The site on FAM136A posed a problem of mixed chemistry: along its helices, hydrophobic side chains lay among acids, bases and amides. A binder had to cover the nonpolar surface while accommodating polar groups that are costly to strip of water.

The target sequence, from Panheteroptera and possibly a single domain, was: MVDAQARKAEDAMKKLINEVDLQYLRKIQANMHRCAARCCDSTTDSMEQVHNCVQKCSITLKEAEAIVQNEFNSTQDRFQRCVMECNDTVRDRIGAAPTESEMLKHQNDFESCASKCVDKHVALLPTMMKRMKELLASKQQSSALYYPS

The starting design was a 74-residue minibinder: MSRRSFYRRLFIQFYIAAVAAGLMSLEEALEEAEREFEEDGDDDEEAREEAREEIREADQSPSAPLGRALRSPR

Here is the predicted structure of the unmutated complex.
């Protein structure tokens, strides 16, 4: 039951990551490689200058990955706090000497509460995707035009 | 870090959170993490062992004992 909810969240996350990859990160990475190839075409730069040129080509991809990482961190922090609230709320209701039947009810109450946390997390993924799309679109455009020198 | 390694790290973080919350068993999370490393094709044994240790530490967290109790036989 609880494992099924974790799988639901994982599947939704996998779908979102595939979309972010296809629409943004894969393209930014391709532009990084084109940038590096242009660095290596130089016949007048020193070996160290070409190395530094190539290193700078990765900046936009690193920035794009940071945007994605920050959105996932924020969402996972909210999820963790939601589940911790569930745990604390149920613990506060446990008496001094709960029966086996009462403990089973408390475990079911926690499971129900945690399941709602998963549903809330999954429901927020489209909003998260919209925000990432706006931030990543500008990085994709600038990566296509970037020429370090 | 490769783009694949970046995505793998996002999933490892999800497994850590799921185990700590009691939503995923230790065994299942370790299996899913290993699957991610196998699909990546990257033979970074240090990263693989670090991920296992993080997941095991999440399972031992005292902050979510009710979640772990849900894994017990009924």
């Amino acid at each position: 039951m609880v494992d099924a909810q974790a799988r639901k969240a994982e599947d939704a996350m996998k779908k979102l990551i595939n979309e972010v990859d296809l629409q943004y990160l894969r393209k930014i990475q391709a532009n990084m490689h084109r940038c590096a190839a242009r660095c290596c075409d130089s016949t007048t730069d020193s070996m160290e200058q070409v190395h530094n040129c190539v290193q700078k080509c990765s900046i936009t991809l690193k920035e794009a990955e940071a945007i994605v990482q920050n959105e996932f961190n924020s969402t996972q922090d909210r999820f963790q706090r939601c589940v911790m609230e569930c745990n604390d709320t149920v613990r506060d209701r446990i008496g001094a000497a709960p029966t086996e039947s009462e403990m089973l009810k408390h475990q079911n109450d926690f499971e129900s509460c945690a399941s709602k946390c998963v549903d809330k997390h999954v429901a927020l993924l489209p909003t998260m995707m919209k925000r990432m799309k706006e931030l990543l679109a500008s990085k994709q455009q600038s990566s296509a035009l970037y020429y370090p020198s | 870090m490769s783009r694949r390694s970046f995505y793998r790290r996002l999933f490892i973080q999800f497994y850590i959170a799921a185990v700590a919350a009691g939503l995923m068993s230790l065994e299942e999370a370790l299996e899913e993490a290993e699957r991610e490393f196998e699909e990546d094709g990257d033979d970074d044994e240090e990263a693989r062992e670090e991920a296992r240790e993080e997941i095991r530490e999440a399972d031992q967290s005292p902050s979510a004992p009710l979640g772990r109790a849900l894994r017990s036989p009924r």

All structures and binding outcomes were predicted, and nothing was measured. Each step edited the binder and was compared with the incumbent, the best design up to that point.

## Step 1: Position 25

S25->M was predicted to be severely damaging. The loop serine had only grazed target D3, yet the variant could not be placed confidently on the target. So faint a contact did not explain the result.

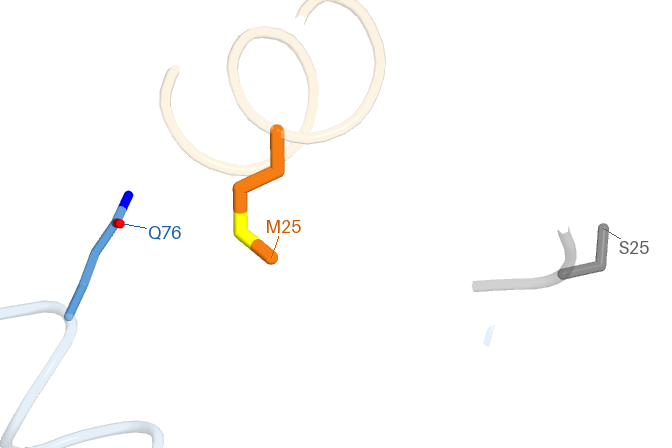
S25->M near target Q76, with the variant laid onto the earlier pose (old side chain gray, new orange, target residues blue). Dashes in these pictures mark polar contacts in a single prediction; the text goes by what most predictions agree on, which may be fewer bonds.

## Step 2: Position 6

F6->K underperformed badly in silico. On the binder's first helix, the phenylalanine had rested against target L25, E65, V68 and Q69. Lysine yielded no reliable pose, suggesting that a flexible cation could not replace the ring, even with an acid nearby.

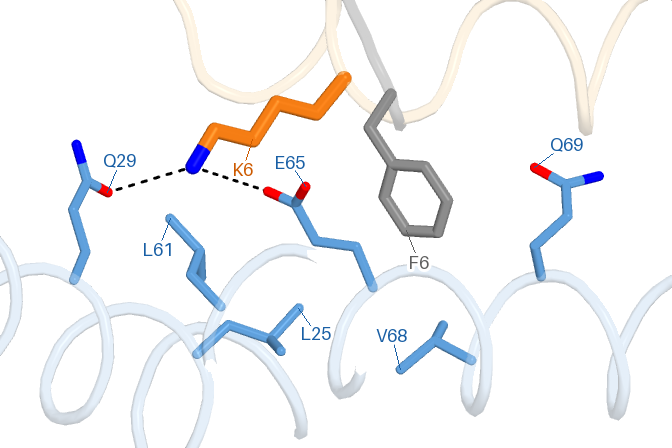
F6->K among target L25, E65, V68 and Q69.

## Step 3: Positions 23, 24 and 35

L23->I + M24->F + R35->G was predicted to bind worse. In the loop, binder I23 traded target F79 for A6, which the new F24 also touched. Position 35 had no steady contact either way, though glycine may have loosened the second helix. No edit could be blamed alone.

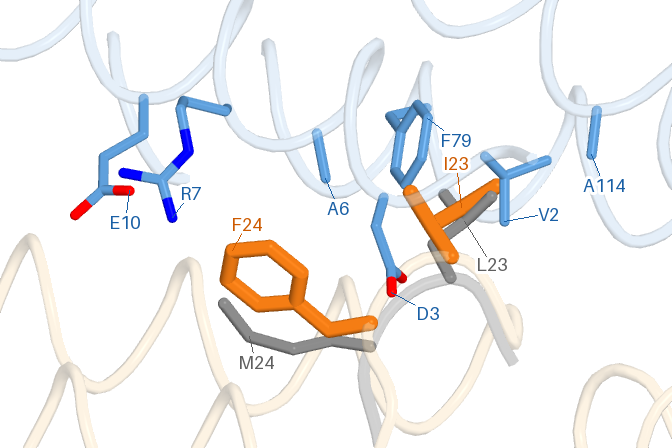
L23->I and M24->F beside target V2, A6 and F79.

## Step 4: Positions 10, 11 and 28

The variant L10->R + F11->Y + E28->M was predicted to bind far worse. The pose shifted: binder R10 lost leucine's contact with target I17, and binder Y11 lost target E10. Binder M28 met target D3 and R7. Placing a charge beside target F72 was a plausible cost.

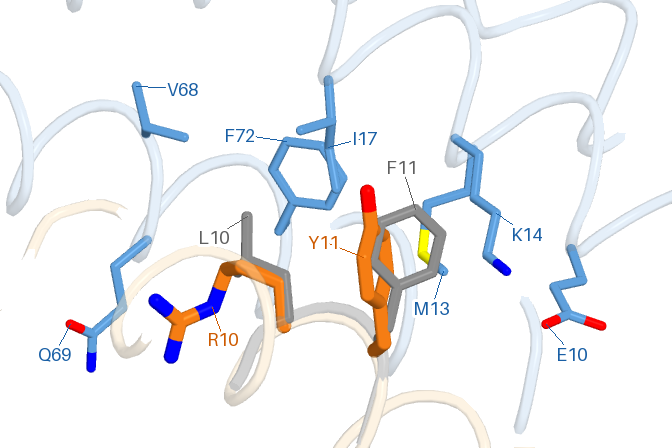
L10->R and F11->Y facing target M13, I17 and F72.

## Step 5: Positions 20, 66 and 70

A20->N + L66->K + L70->F was predicted to be tolerated, with no clear gain, and the incumbent stayed. Position 20 still only brushed target Q80. On the fourth helix, binder K66 let go of target V90 and R91, while F70 moved from target Q107 and F110 to V90, I94, M103 and H106. The new packing may have offset the losses.

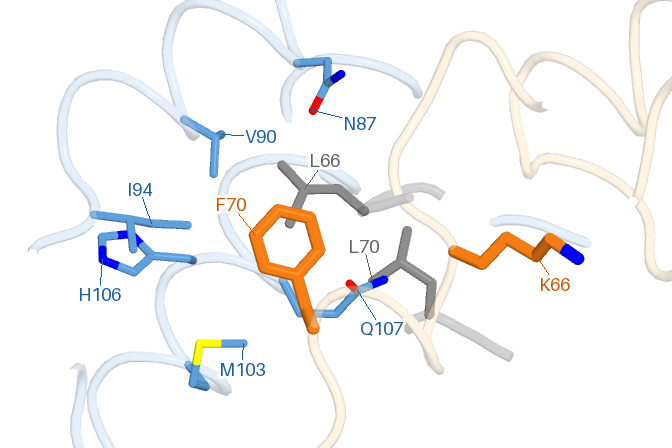
L66->K and L70->F near target V90, I94 and M103, with the old binder laid onto the new pose.

## Step 6: Position 11

F11->L performed about as well as the incumbent in silico and was not kept. Leucine retained target K14 and I17 but released E10 and M13, while binder E36 gained a salt bridge to target K14. An aromatic ring appeared dispensable here.

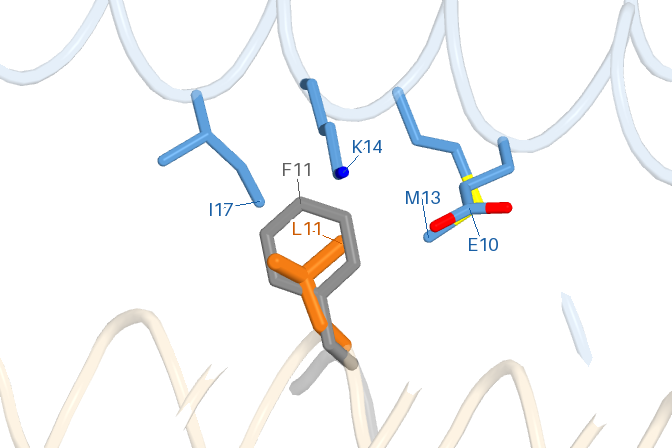
F11->L against target E10, M13, K14 and I17.

## Step 7: Positions 6, 7 and 10

F6->N + Y7->M + L10->Y was predicted to be highly damaging, and no dependable pose emerged. The original residues had together covered target I17, L25, V68 and F72, with binder Y7 hydrogen-bonding to target D21. Remodelling that whole face probably removed a main anchor.

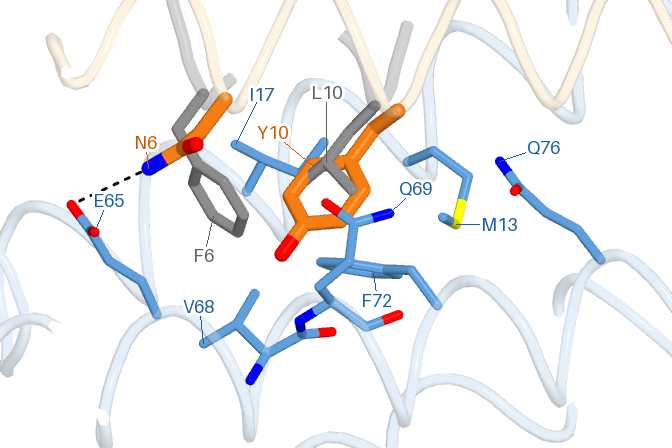
F6->N and L10->Y near target I17, V68 and F72.

## Step 8: Positions 1, 17 and 25

With M1->H + A17->T + S25->Y, predicted binding was far worse, and placement was again uncertain. Binder M1 had lacked a steady partner, whereas A17 had lain against target Q80. As in step 1, a large residue replaced binder S25, hinting at a need for a small one, though the other edits clouded this.

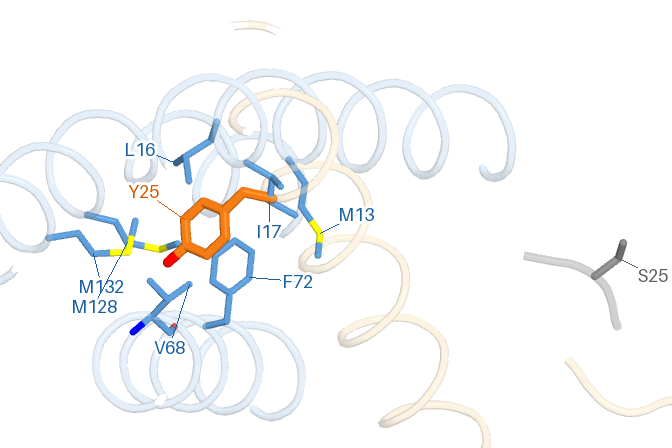
S25->Y near target M13, I17 and F72, with the variant laid onto the earlier pose.

## Step 9: Positions 3, 10 and 11

R3->K + L10->E + F11->V underperformed by a wide margin in silico. Binder K3 lacked arginine's salt bridge to target D21 but remained near the like-charged target R26. Binder E10 hydrogen-bonded to target Q69, yet put an acid against target I17 and F72. Valine hardly reached the target, and binder Y7 lost its hold on target D21 and L25.

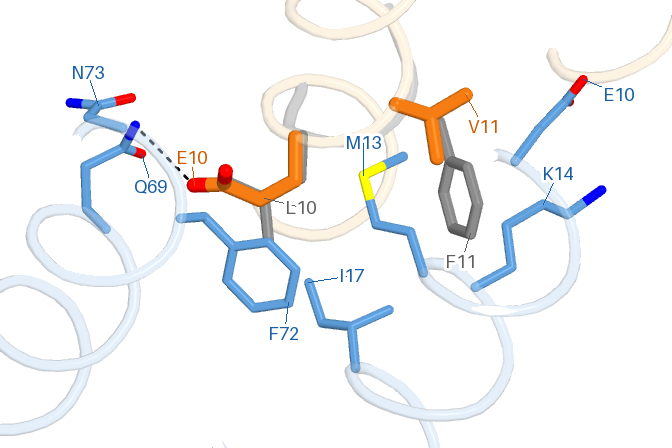
L10->E and F11->V beside target K14, I17, Q69 and F72.

## Step 10: Positions 7, 10 and 15

Y7->H + L10->Y + Y15->R was predicted to bind much worse. In a shifted pose, binder H7 left target I17, D21 and L25 for E10 and K14. Binder Y10 hydrogen-bonded to target Q76 and H121, and R15 paired with target D3. These new polar bonds apparently could not compensate for the original packing.

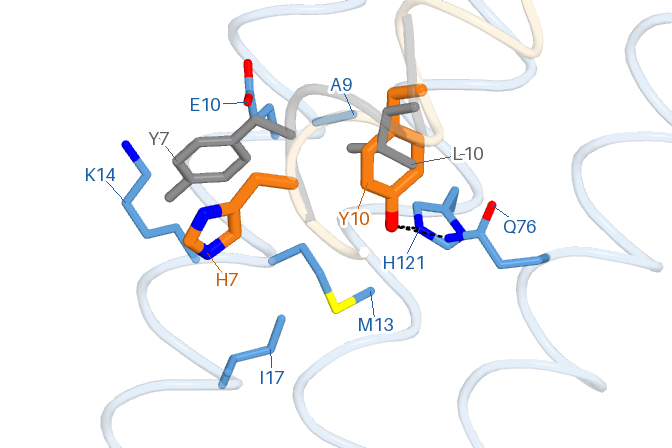
Y7->H and L10->Y near target E10, K14, Q76 and H121, with the old binder laid onto the new pose.

## Step 11: Position 3

R3->L outperformed the incumbent in silico and replaced it. Arginine had formed a salt bridge with target D21 and a hydrogen bond with Q29, but sat close to target R26. Leucine gave up those bonds and nestled against target L25, Q29 and E65. Nonpolar packing without charge repulsion seemed worth more than the ion pair.

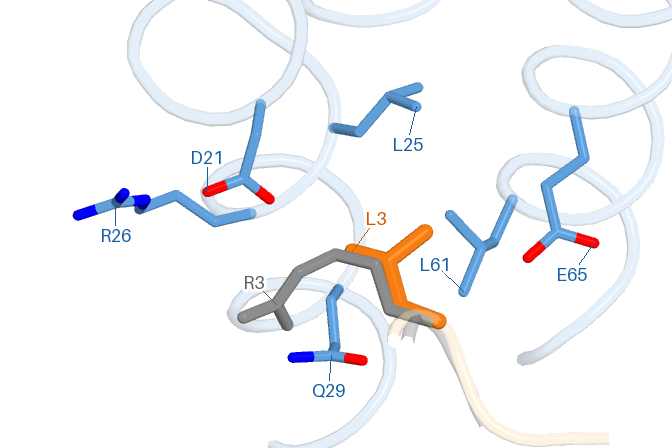
R3->L among target D21, L25, R26, Q29 and E65.

## Step 12: Position 14

F14->N was predicted to be damaging. The ring had covered target A9, E10 and M13; asparagine instead touched target F72 and hydrogen-bonded to Q76. That bond probably did not repay the lost hydrophobic cover.

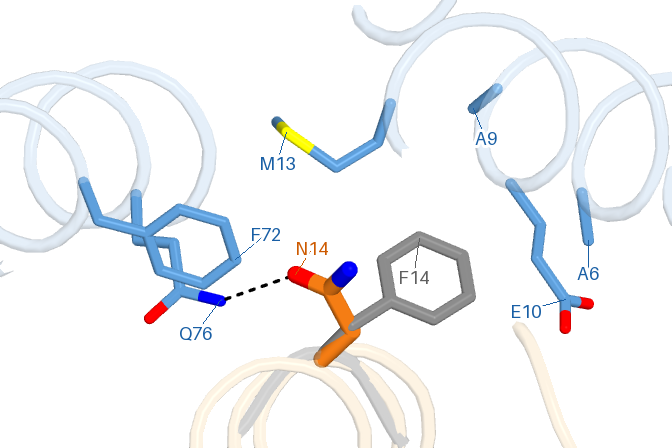
F14->N near target A9, M13, F72 and Q76.

## Step 13: Position 15

Y15->M left predicted binding essentially unchanged and was not adopted. Tyrosine's hydrogen bond and packing with target E10 disappeared, and methionine found no steady partner. The bond seemed to matter little, although binder S63 and A64 gained contacts elsewhere.

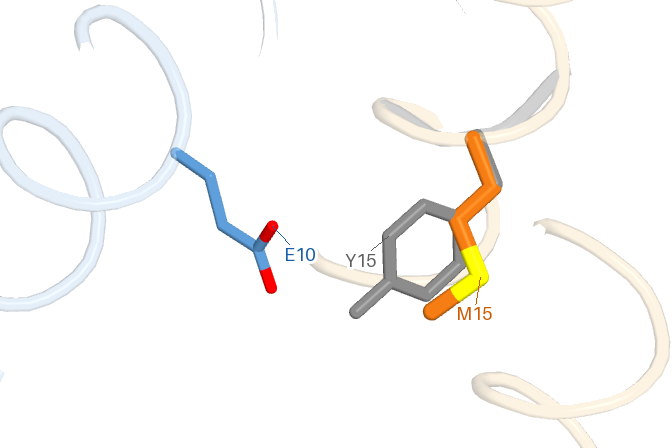
Y15->M beside target E10.

## Step 14: Positions 6, 11 and 28

F6->Y + F11->L + E28->M was predicted to be tolerated but did not displace the incumbent. Binder Y6 kept a ring against target E65 and hydrogen-bonded to the target backbone, while losing V68. Binder L11 again held target K14 and I17, and M28 reached target D3, A6 and R7. Gains and losses may have balanced.

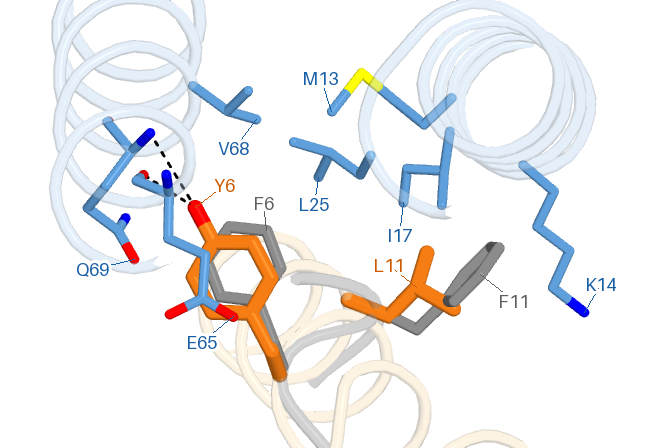
F6->Y and F11->L near target K14, I17, E65 and Q69.

## Step 15: Positions 13, 14 and 21

Q13->H + F14->N + A21->Y underperformed heavily in silico. Histidine lost glutamine's hydrogen bonds to target Q69 and N73, and asparagine made scant contact. Binder Y21 lay on target Q80 and M84, away from alanine's partners F79 and V83. F14->N had been unfavorable alone, and the other edits probably added to the cost.

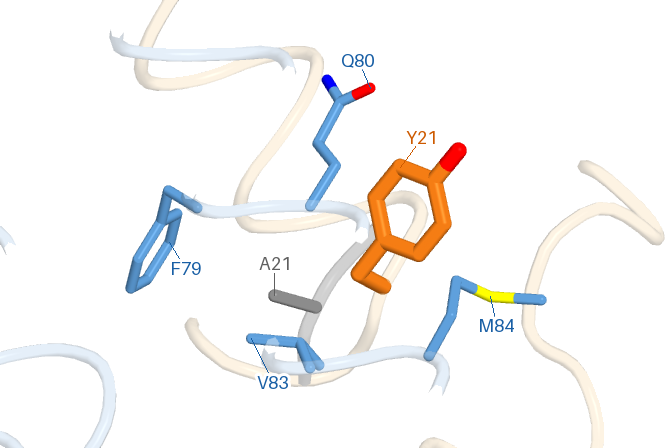
A21->Y beside target F79, Q80, V83 and M84.

## Step 16: Positions 3, 23 and 28

L3->M + L23->M + E28->G was predicted to bind worse. Both methionines reached further, binder M3 adding target L61 and binder M23 adding target V2, A6, V83 and A114 while losing V118. Position 28 had no steady partner before or after. The broader contacts did not explain the decline; flexible methionines or a glycine in the second helix might have contributed.

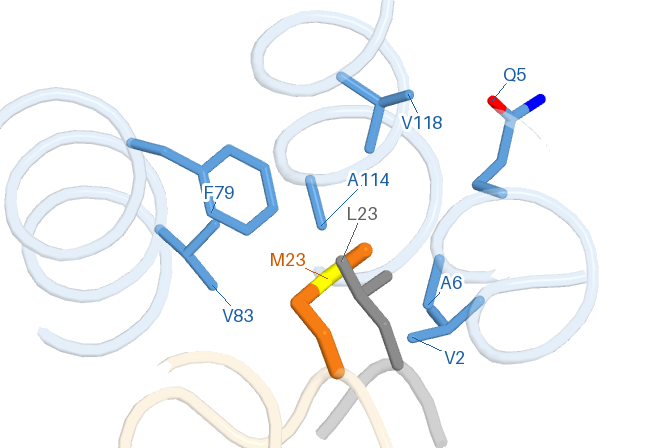
L23->M among target V2, A6, F79, V83 and A114.

## Step 17: Positions 9, 17 and 23

R9->K + A17->G + L23->I was predicted to be advantageous and became the incumbent. Position 9 stayed clear of the target. Binder G17 kept a backbone hydrogen bond with target Q80 but stopped packing on Q76, with which binder Q13 gained a backbone hydrogen bond. Binder I23 retained target F79 and exchanged V118 for V2 and A6. The fit may have become closer, but no edit was isolated, and L23->I had also featured in the unfavorable step 3.

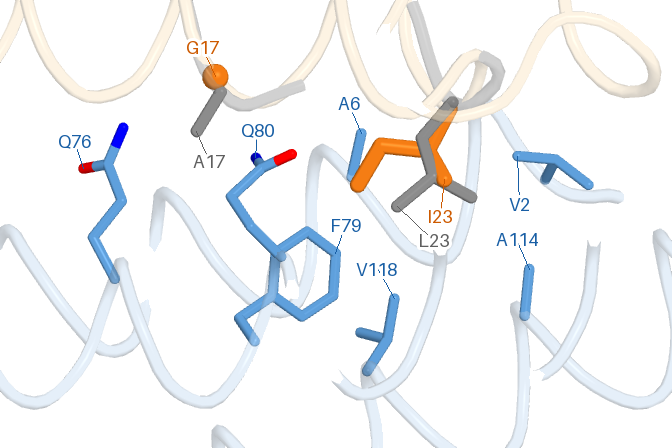
A17->G and L23->I near target V2, A6, F79, Q76 and Q80.

## What the predictions favored

The best design overall carried R3->L + R9->K + A17->G + L23->I and was predicted to bind far better than the start, with a confidently modelled interface.

Its sequence was: MSLRSFYRKLFIQFYIGAVAAGIMSLEEALEEAEREFEEDGDDDEEAREEAREEIREADQSPSAPLGRALRSPR

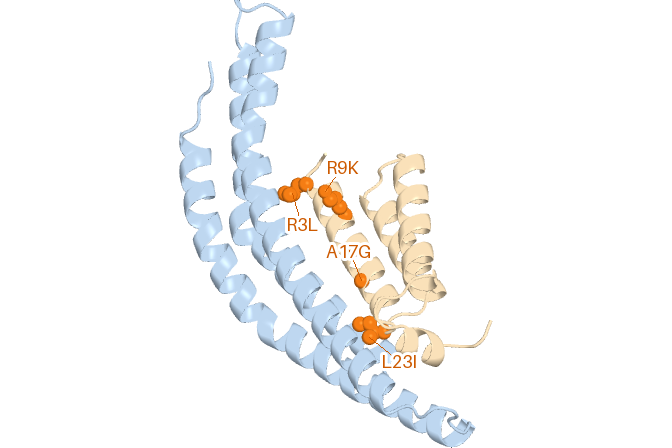
The final complex, with the target pale blue, the binder pale orange and the changed side chains as orange spheres.

The predictions favored a largely hydrophobic face on the binder's first helix: leucine at 3 against target L25, an aromatic ring at 6 beside target E65, and phenylalanine at 14 over target A9 and M13. Binder position 11 accepted phenylalanine or leucine against target I17. Binder Y7, bonded to target D21, and binder L10, on target F72, appeared worth keeping, though neither was edited alone.

Further along, the preferred design had binder Q13 bonded to target Q69 and N73, small residues at 17 and 21, and isoleucine at 23 against target F79. Binder L66 and L70 covered the region around target V90 and F110, which tolerated some rearrangement.

The predictions argued against a positive charge at binder position 3, lysine at 6, asparagine at 14 and bulk at 25, and less conclusively against charge or tyrosine at 10. Above all, they disfavored giving up hydrophobic packing for a new hydrogen bond or salt bridge.